# Minibinder design against the tetratricopeptide repeat-containing protein from Proteiniborus ethanoligenes

Target sequence: MLGTGNKSNYMEIIEKKHADIDNGNEDSNKSFMKELKVIDPEGYRLLKSQDKQIKAVQATDEKYAEDKDIDWIINFWEEIWKDGGPKFEGSGWMFRLPDLYIKAKRYDDAIAIVQKIKKTKGSYYLNKANSYITKIEERRAKEATKKIK

Starting binder sequence: GKTIKERRNEMIEEIMKELAKIFGMSLEEFKKRLAELMAKFPNPDQIIGEFMALLEKMGVSEKKIDKTAMAIRLLLSLIKNS

Backbone model:
């Protein structure tokens, strides 16, 4: 489970605090989400869509672990990237599709998405993206050597 | 009561104060840095990525970087609606 198992969904944090507050305390996080829905409906929908994506990613990873259908999980992540990429920050999700392309030996596709990350996601991901390009080039070269044999 | 705009500005200010604390900056320094990044990058993802890079250099844990990134994304959404 890349990244999703170790990261708090703030909706999960809110749900925990909601349970604590049912024991007699007014829920400040419930009040926050109610307020957000009024003052920034787009931000509210963003946070809700993030929770939905986290659940979908978890379910997809579980199914892939069971049946190893790489084309299916690649298609799932390609749909996420059509919609601008992962809604949760972090290198695990950000580089999941590159990892899948590499495993499928789709090296041109892997390079293309890593270059998109470099261009659109800020400098936090830069060193890891460069490392991915190096890894892809090495694997491509290794595959070319095997063909010549 | 307070207008929606006044309520939004209050939430913006609260989030900025917490972020400034996380970045080890005064509120004024944080506001200046945010304005500079917003002027330089039209895409919120790029702004967030720059702040995440700063936190990484400060030695902040990956879990806290991820949570802080979510708070920055919310802040940018609130500012867009102001």
């Amino acid at each position: 489970m890349l990244g999703t198992g170790n990261k708090s969904n703030y909706m999960e944090i809110i749900e925990k605090k909601h349970a604590d507050i049912d024991n007699g305390n007014e829920d400040s996080n419930k009040s926050f989400m109610k307020e957000l829905k009024v003052i920034d409906p787009e931000g509210y929908r963003l946070l809700k869509s993030q929770d939905k994506q986290i659940k979908a990613v978890q379910a997809t990873d579980e199914k892939y672990a069971e049946d190893k259908d790489i084309d299916w999980i690649i298609n799932f992540w390609e749909e996420i990237w059509k919609d601008g990429g992962p809604k949760f920050e972090g290198s695990g999700w950000m580089f999941r599709l590159p990892d899948l392309y590499i495993k499928a030996k789709r090296y041109d596709d892997a390079i293309a998405i890593v270059q998109k990350i470099k261009k659109t996601k800020g400098s936090y991901y830069l060193n890891k993206a460069n490392s991915y390009i190096t890894k892809i080039e090495e694997r491509r070269a290794k595959e070319a050597t095997k063909k010549i044999k | 009561g307070k207008t929606i705009k006044e309520r939004r500005n209050e939430m913006i200010e609260e989030i900025m104060k917490e972020l400034a604390k996380i970045f080890g900056m005064s509120l004024e320094e944080f506001k200046k840095r945010l304005a500079e990044l917003m002027a330089k990058f039209p895409n919120p993802d790029q702004i967030i990525g720059e702040f995440m890079a700063l936190l990484e250099k400060m030695g902040v844990s990956e879990k806290k970087i991820d949570k802080t990134a979510m708070a920055i994304r919310l802040l940018l959404s609130l500012i867009k609606n102001s």

Every structure and binding effect described here was predicted by computation, not measured.

## Helices 1 and 3 and the target's hydrophobic side chains

The predicted interaction between the target and the Met11Trp/Glu50Lys/Leu74Met mutant suffered. On binder helix 1, Trp11 kept methionine's contacts with target Phe32, Glu35 and Ile39 and added Ile14, His18 and Leu36. On helix 4, Met74 traded target Phe32 for Tyr10. On helix 3, Glu50 had hydrogen-bonded to the side chain and backbone of target Ser123, which Lys50 only grazed. That loss may have outweighed the added packing, though no mutation was tested alone.

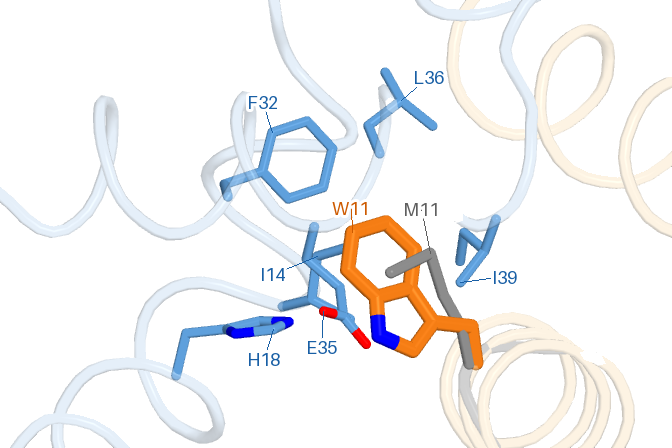
Met11Trp among target Ile14, His18, Phe32, Glu35, Leu36 and Ile39, with the old side chain overlaid in gray, the new one in orange and target residues in blue. Here and below, any dashes link polar atoms that lie close in one sampled model; the text counts only contacts that most of the models share.

After Arg7Leu/Asp45Glu/Ala53Leu, the binder was predicted to bind more loosely than the starting sequence. Leu7 lay against target Leu2 and Ile39 but could not replace arginine's salt bridge to Glu35. Binder Glu45 lost the salt bridge to target Lys121 while staying near the like-charged Glu89. Leu53 added target Ser123 to its Tyr124 contact, which apparently did not make up for two lost charge pairs.

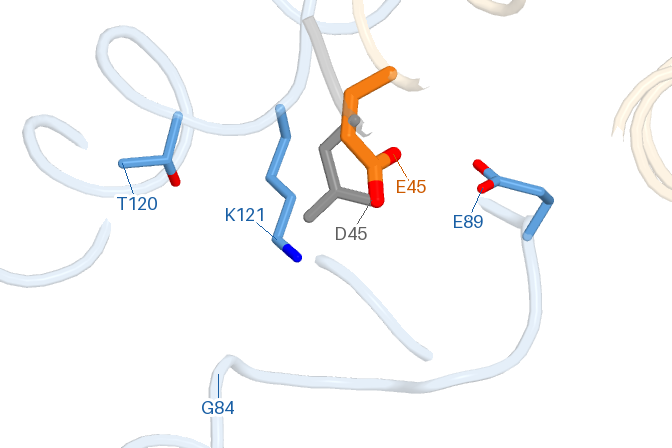
Asp45Glu near target Gly84, Glu89, Thr120 and Lys121.

Binding was evaluated for Glu56Ala, which was predicted to help. This helix 3 position rested against target Tyr124 before and after, so the contacts did not explain the gain. The mutant became the parent sequence.

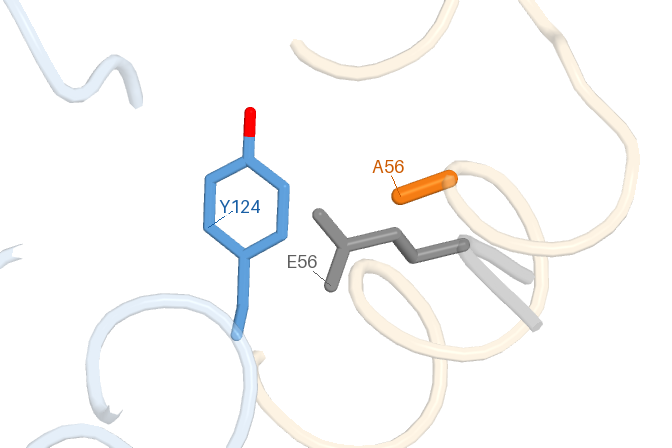
Glu56Ala beside target Tyr124.

## Helix 4, from target Glu15 to Asp40

In this model, Lys64Arg appeared to leave the binder no better or worse at binding the target. Lys64 had no steady partner, whereas arginine formed a salt bridge with target Glu15. Elsewhere, binder Ile22 gained target Met11 and binder Leu74 lost target Tyr10. The mutation was not kept.

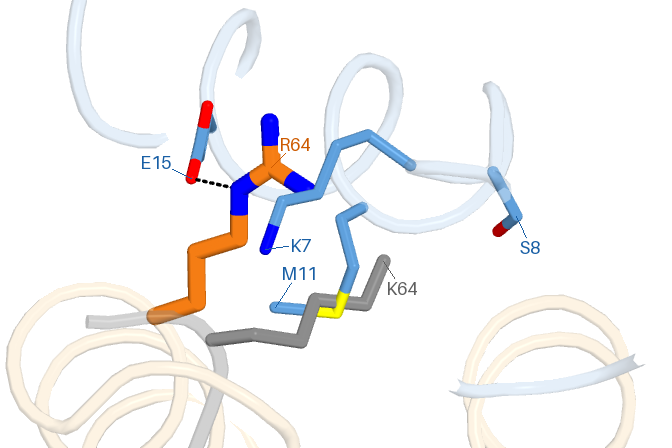
Lys64Arg near target Lys7, Ser8, Met11 and Glu15.

Met70Leu gave a binder predicted to be on par with the parent sequence. Methionine had touched target Gln50 and Phe88, while the branched leucine met Ile14, His18 and Leu47. One set of packing partners seemed as good as the other, and the parent sequence stood.

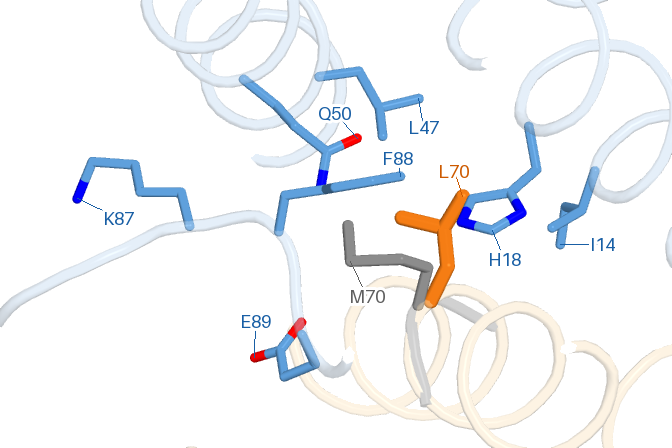
Met70Leu among target Ile14, His18, Leu47, Gln50 and Phe88.

The modelled interaction with the target benefited from Glu14Gln/Met70Leu/Ser77His. On helix 1, Gln14 settled against target Tyr10, where glutamate had made no lasting contact, and nearby binder Glu18 gained a hydrogen bond to that tyrosine's backbone. Leu70 contacted target Ile14, Leu47 and Phe88. His77 preserved serine's hydrogen bond to target Asp40 and also reached Glu42 and Gly43. Since Met70Leu alone had been neutral, the gain probably needed at least one of the other mutations. All three joined Glu56Ala in the parent sequence.

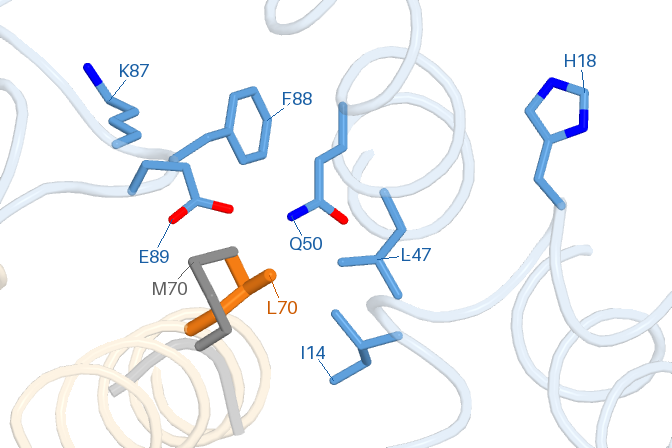
Met70Leu in the triple mutant, near target Ile14, Leu47, Gln50 and Phe88.

After His77Tyr, the binder was expected to bind as before. Tyrosine gave up the hydrogen bond to target Asp40, kept Glu42 and Gly43, and extended to Leu46. Meanwhile, binder Leu78 gained a backbone hydrogen bond to target Asp40 and binder Lys80 paired with target Glu42, perhaps compensating. His77 stayed.

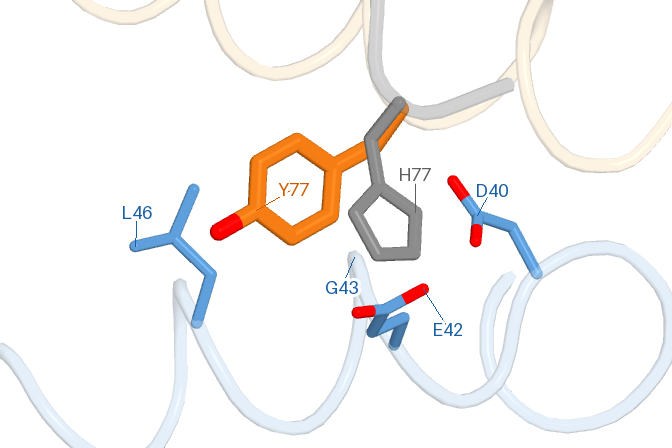
His77Tyr beside target Asp40, Glu42, Gly43 and Leu46.

Binding was computed for Gln46Asn/Lys67Glu/Leu74Lys, which hurt it severely. On helix 3, Asn46 moved a hydrogen bond from the backbone of target Lys119 to that of Thr120. Glu67 put a negative charge beside target Glu15. Leu74 had nestled against target Leu36 and Gly43, and although Lys74 formed a salt bridge with target Asp40, it brought a charge next to Tyr10 and Leu36. Repulsion and the cost of partly burying a charge were both plausible causes, and the mutant was dropped.

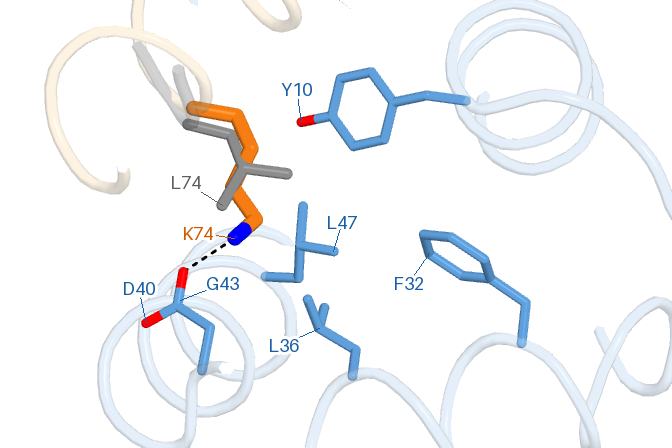
Leu74Lys among target Tyr10, Phe32, Leu36, Asp40, Gly43 and Leu47.

In this model, Leu78Tyr appeared to leave the binder worse at binding the target. Leucine had contacted target Ile39 and Asp40, but tyrosine retained only Asp40. Binder Arg8 also lost its packing and hydrogen bond with target Ile39, and binder Met11 lost target Phe32, suggesting that the larger ring disturbed helix 1. Leu78 was retained.

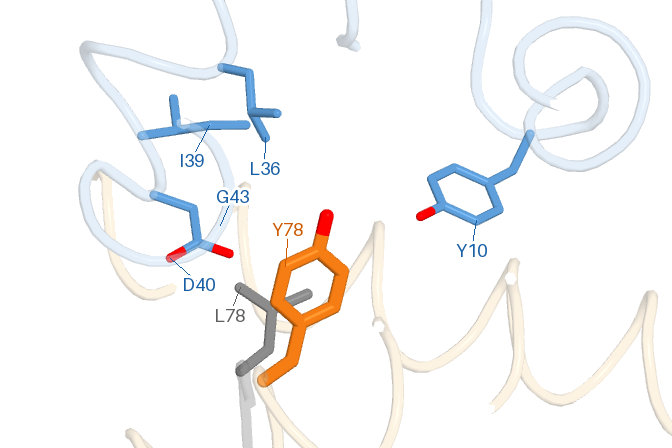
Leu78Tyr near target Tyr10, Leu36, Ile39, Asp40 and Gly43.

## Helix 1 and target Tyr10, Glu35 and Ile39

Arg7Trp/Met11Ile/Glu18Ser was predicted to make a far poorer binder than the parent sequence. Trp7 lay against target Leu2 and Ile39 and, like Leu7 earlier, forfeited the Glu35 salt bridge. The shorter Ile11 held target Tyr10 and Ile39 but no longer reached Phe32, Glu35 or Leu36. Ser18 merely brushed target Met11 and lost the hydrogen bond to Tyr10. Any of these losses could have contributed, and none of the mutations was kept.

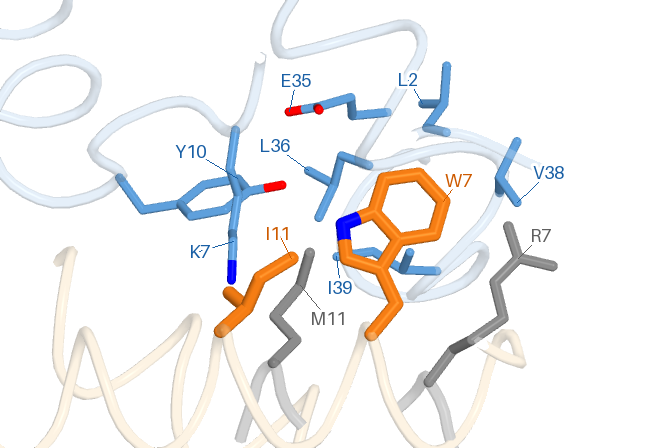
Met11Ile and Arg7Trp near target Leu2, Tyr10, Glu35, Leu36 and Ile39.

The predicted interaction between the target and the Ile4Phe/Arg8Asn/Gln14Ala mutant suffered greatly. Binder Ile4 and Arg8 had both touched target Ile39, with arginine also hydrogen-bonding to its backbone, and Gln14 had rested on target Tyr10. None of the replacements made a stable contact, which probably loosened helix 1. The parent sequence was unchanged.

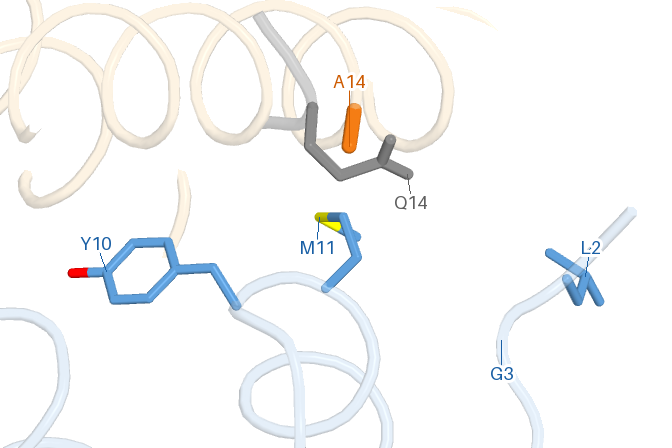
Gln14Ala near target Leu2, Gly3, Tyr10 and Met11.

## Helix 3 and the following loop

After Gly49Leu, the binder was expected to bind much more loosely. Glycine had made a backbone-to-backbone hydrogen bond with target Tyr124. Leucine touched target Lys121 and Tyr124, but that bond disappeared, as did the packing of binder Asp45 against Lys121. Having no side chain probably let glycine bring the two backbones together, and it was retained.

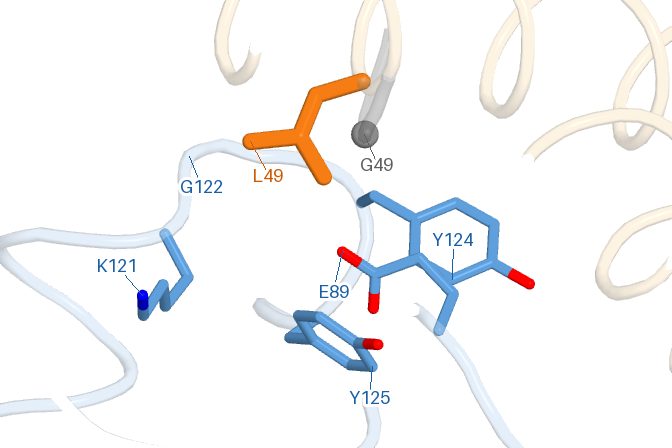
Gly49Leu beside target Glu89, Lys121, Gly122, Tyr124 and Tyr125.

Binding was modelled for Ser61Pro, which neither helped nor hurt it. Neither residue engaged the target steadily from this loop position, and the proline was not adopted.

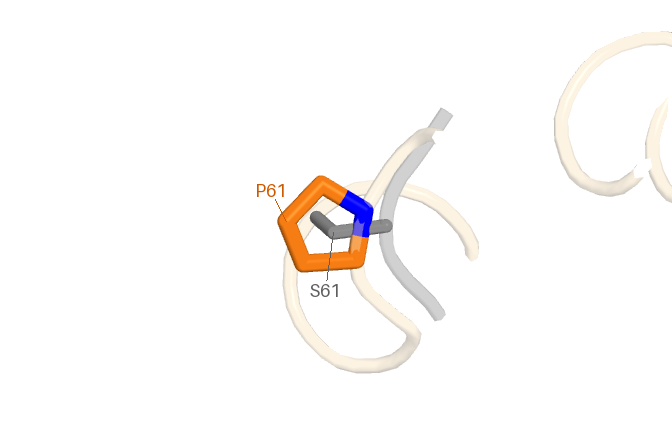
Ser61Pro, with no target residue close enough to be drawn.

## Contacts across helices 1, 3 and 4

In this model, Ile15Met/Gln46Ile/Leu70Lys appeared to leave binding no better or worse. Met15 lost isoleucine's contact with target Tyr10. Ile46 stayed against target Thr120 but lost the hydrogen bond to Lys119, while binder Asn43 gained one to the Thr120 backbone. Lys70 exchanged packing on target Ile14, Leu47 and Phe88 for a hydrogen bond to His18. The new polar contacts may have balanced the losses, and the parent sequence stood.

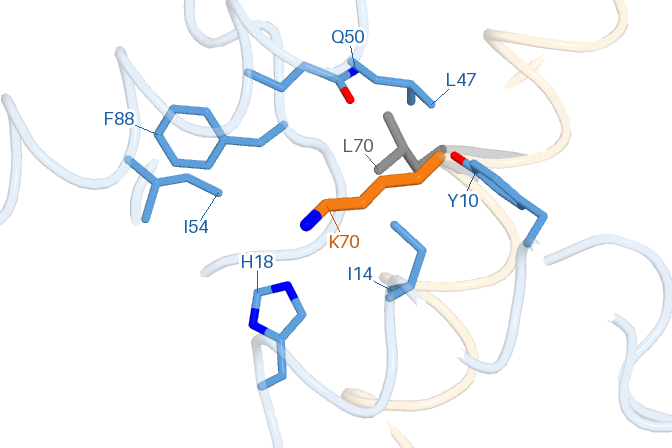
Leu70Lys among target Ile14, His18, Leu47, Gln50 and Phe88.

Gln14Ala/Gln46Ile/Val60Lys was predicted to give a poorer binder than the parent sequence. Ala14 still touched target Tyr10, and loop position 60 had no steady partner either way. Ile46 only skimmed target Lys119 through Gly122, with no replacement for glutamine's hydrogen bond this time. Binder Glu18 lost target Tyr10, but that had also happened in the preceding neutral mutant, so the cause remained uncertain. These mutations were discarded.

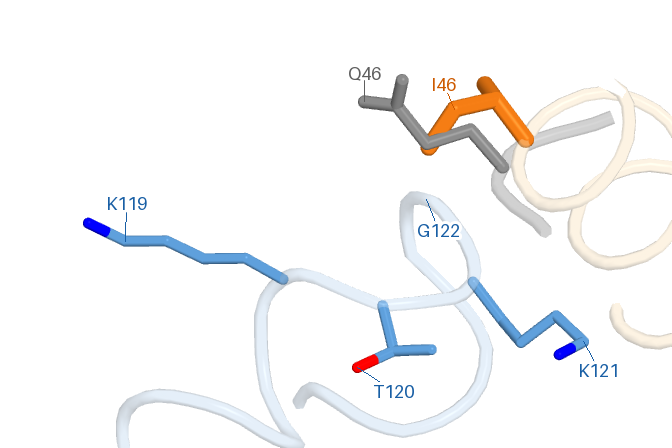
Gln46Ile beside target Lys119, Thr120, Lys121 and Gly122.

The computed interaction between the target and the Ile15Met/Ala56Glu/Lys64Arg/His77Ser mutant benefited. Met15 kept the contact with target Tyr10 and added a hydrogen bond through its own backbone, and Arg64 again paired with target Glu15. The other two mutations restored starting residues: Glu56 still lay on target Tyr124, and Ser77 kept the bond to target Asp40 while giving up Glu42 and Gly43. Lys64Arg alone had been neutral and Ala56 had earlier been favored, so the gain may have depended on the combination. All four were kept.

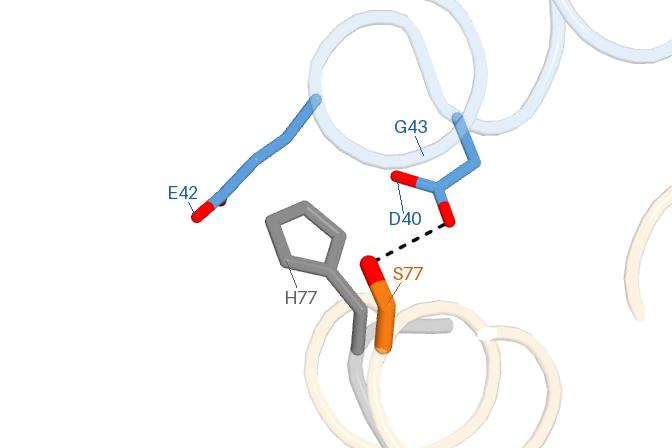
His77Ser beside target Asp40, Glu42 and Gly43.

## The whole interface

That last mutant was the best design overall and was predicted to bind far better than the starting sequence, from which it differed by Glu14Gln/Ile15Met/Lys64Arg/Met70Leu.

Final binder sequence: GKTIKERRNEMIEQMMKELAKIFGMSLEEFKKRLAELMAKFPNPDQIIGEFMALLEKMGVSEKRIDKTALAIRLLLSLIKNS

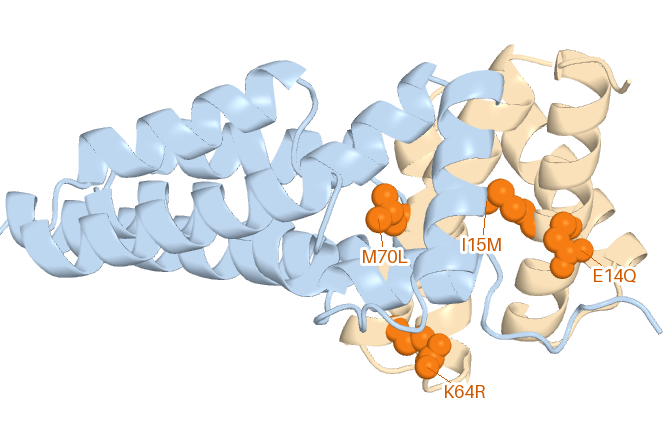
The final complex, with the target in pale blue, the binder in pale orange and side chains that differ from the start as orange spheres.

On binder helix 1, the predictions favored aliphatic Ile4 and flexible Met11 around target Ile39, with arginines at 7 and 8 to reach target Glu35 and the Ile39 backbone. Binder Met15 and Glu18 covered target Tyr10. On helix 3, the predictions favored glycine at 49 against target Tyr124, flanked by Asp45 for target Lys121 and Glu50 for target Ser123. On helix 4, they favored leucines at 74 and 78, against target Leu36 and Ile39. Among these preferences, only Gly49 and Leu78 were isolated by single mutations.

Binder positions 61, 64, 70 and 77 were more tolerant, and the best design used arginine at 64, leucine at 70 and a serine at 77 bonded to target Asp40. The predictions argued against bulk at 49 and tyrosine at 78. Less directly, they also disfavored a charge at 74, an acid at 67 beside target Glu15, and trading the salt bridges at 7 and 45 for more hydrophobic contact.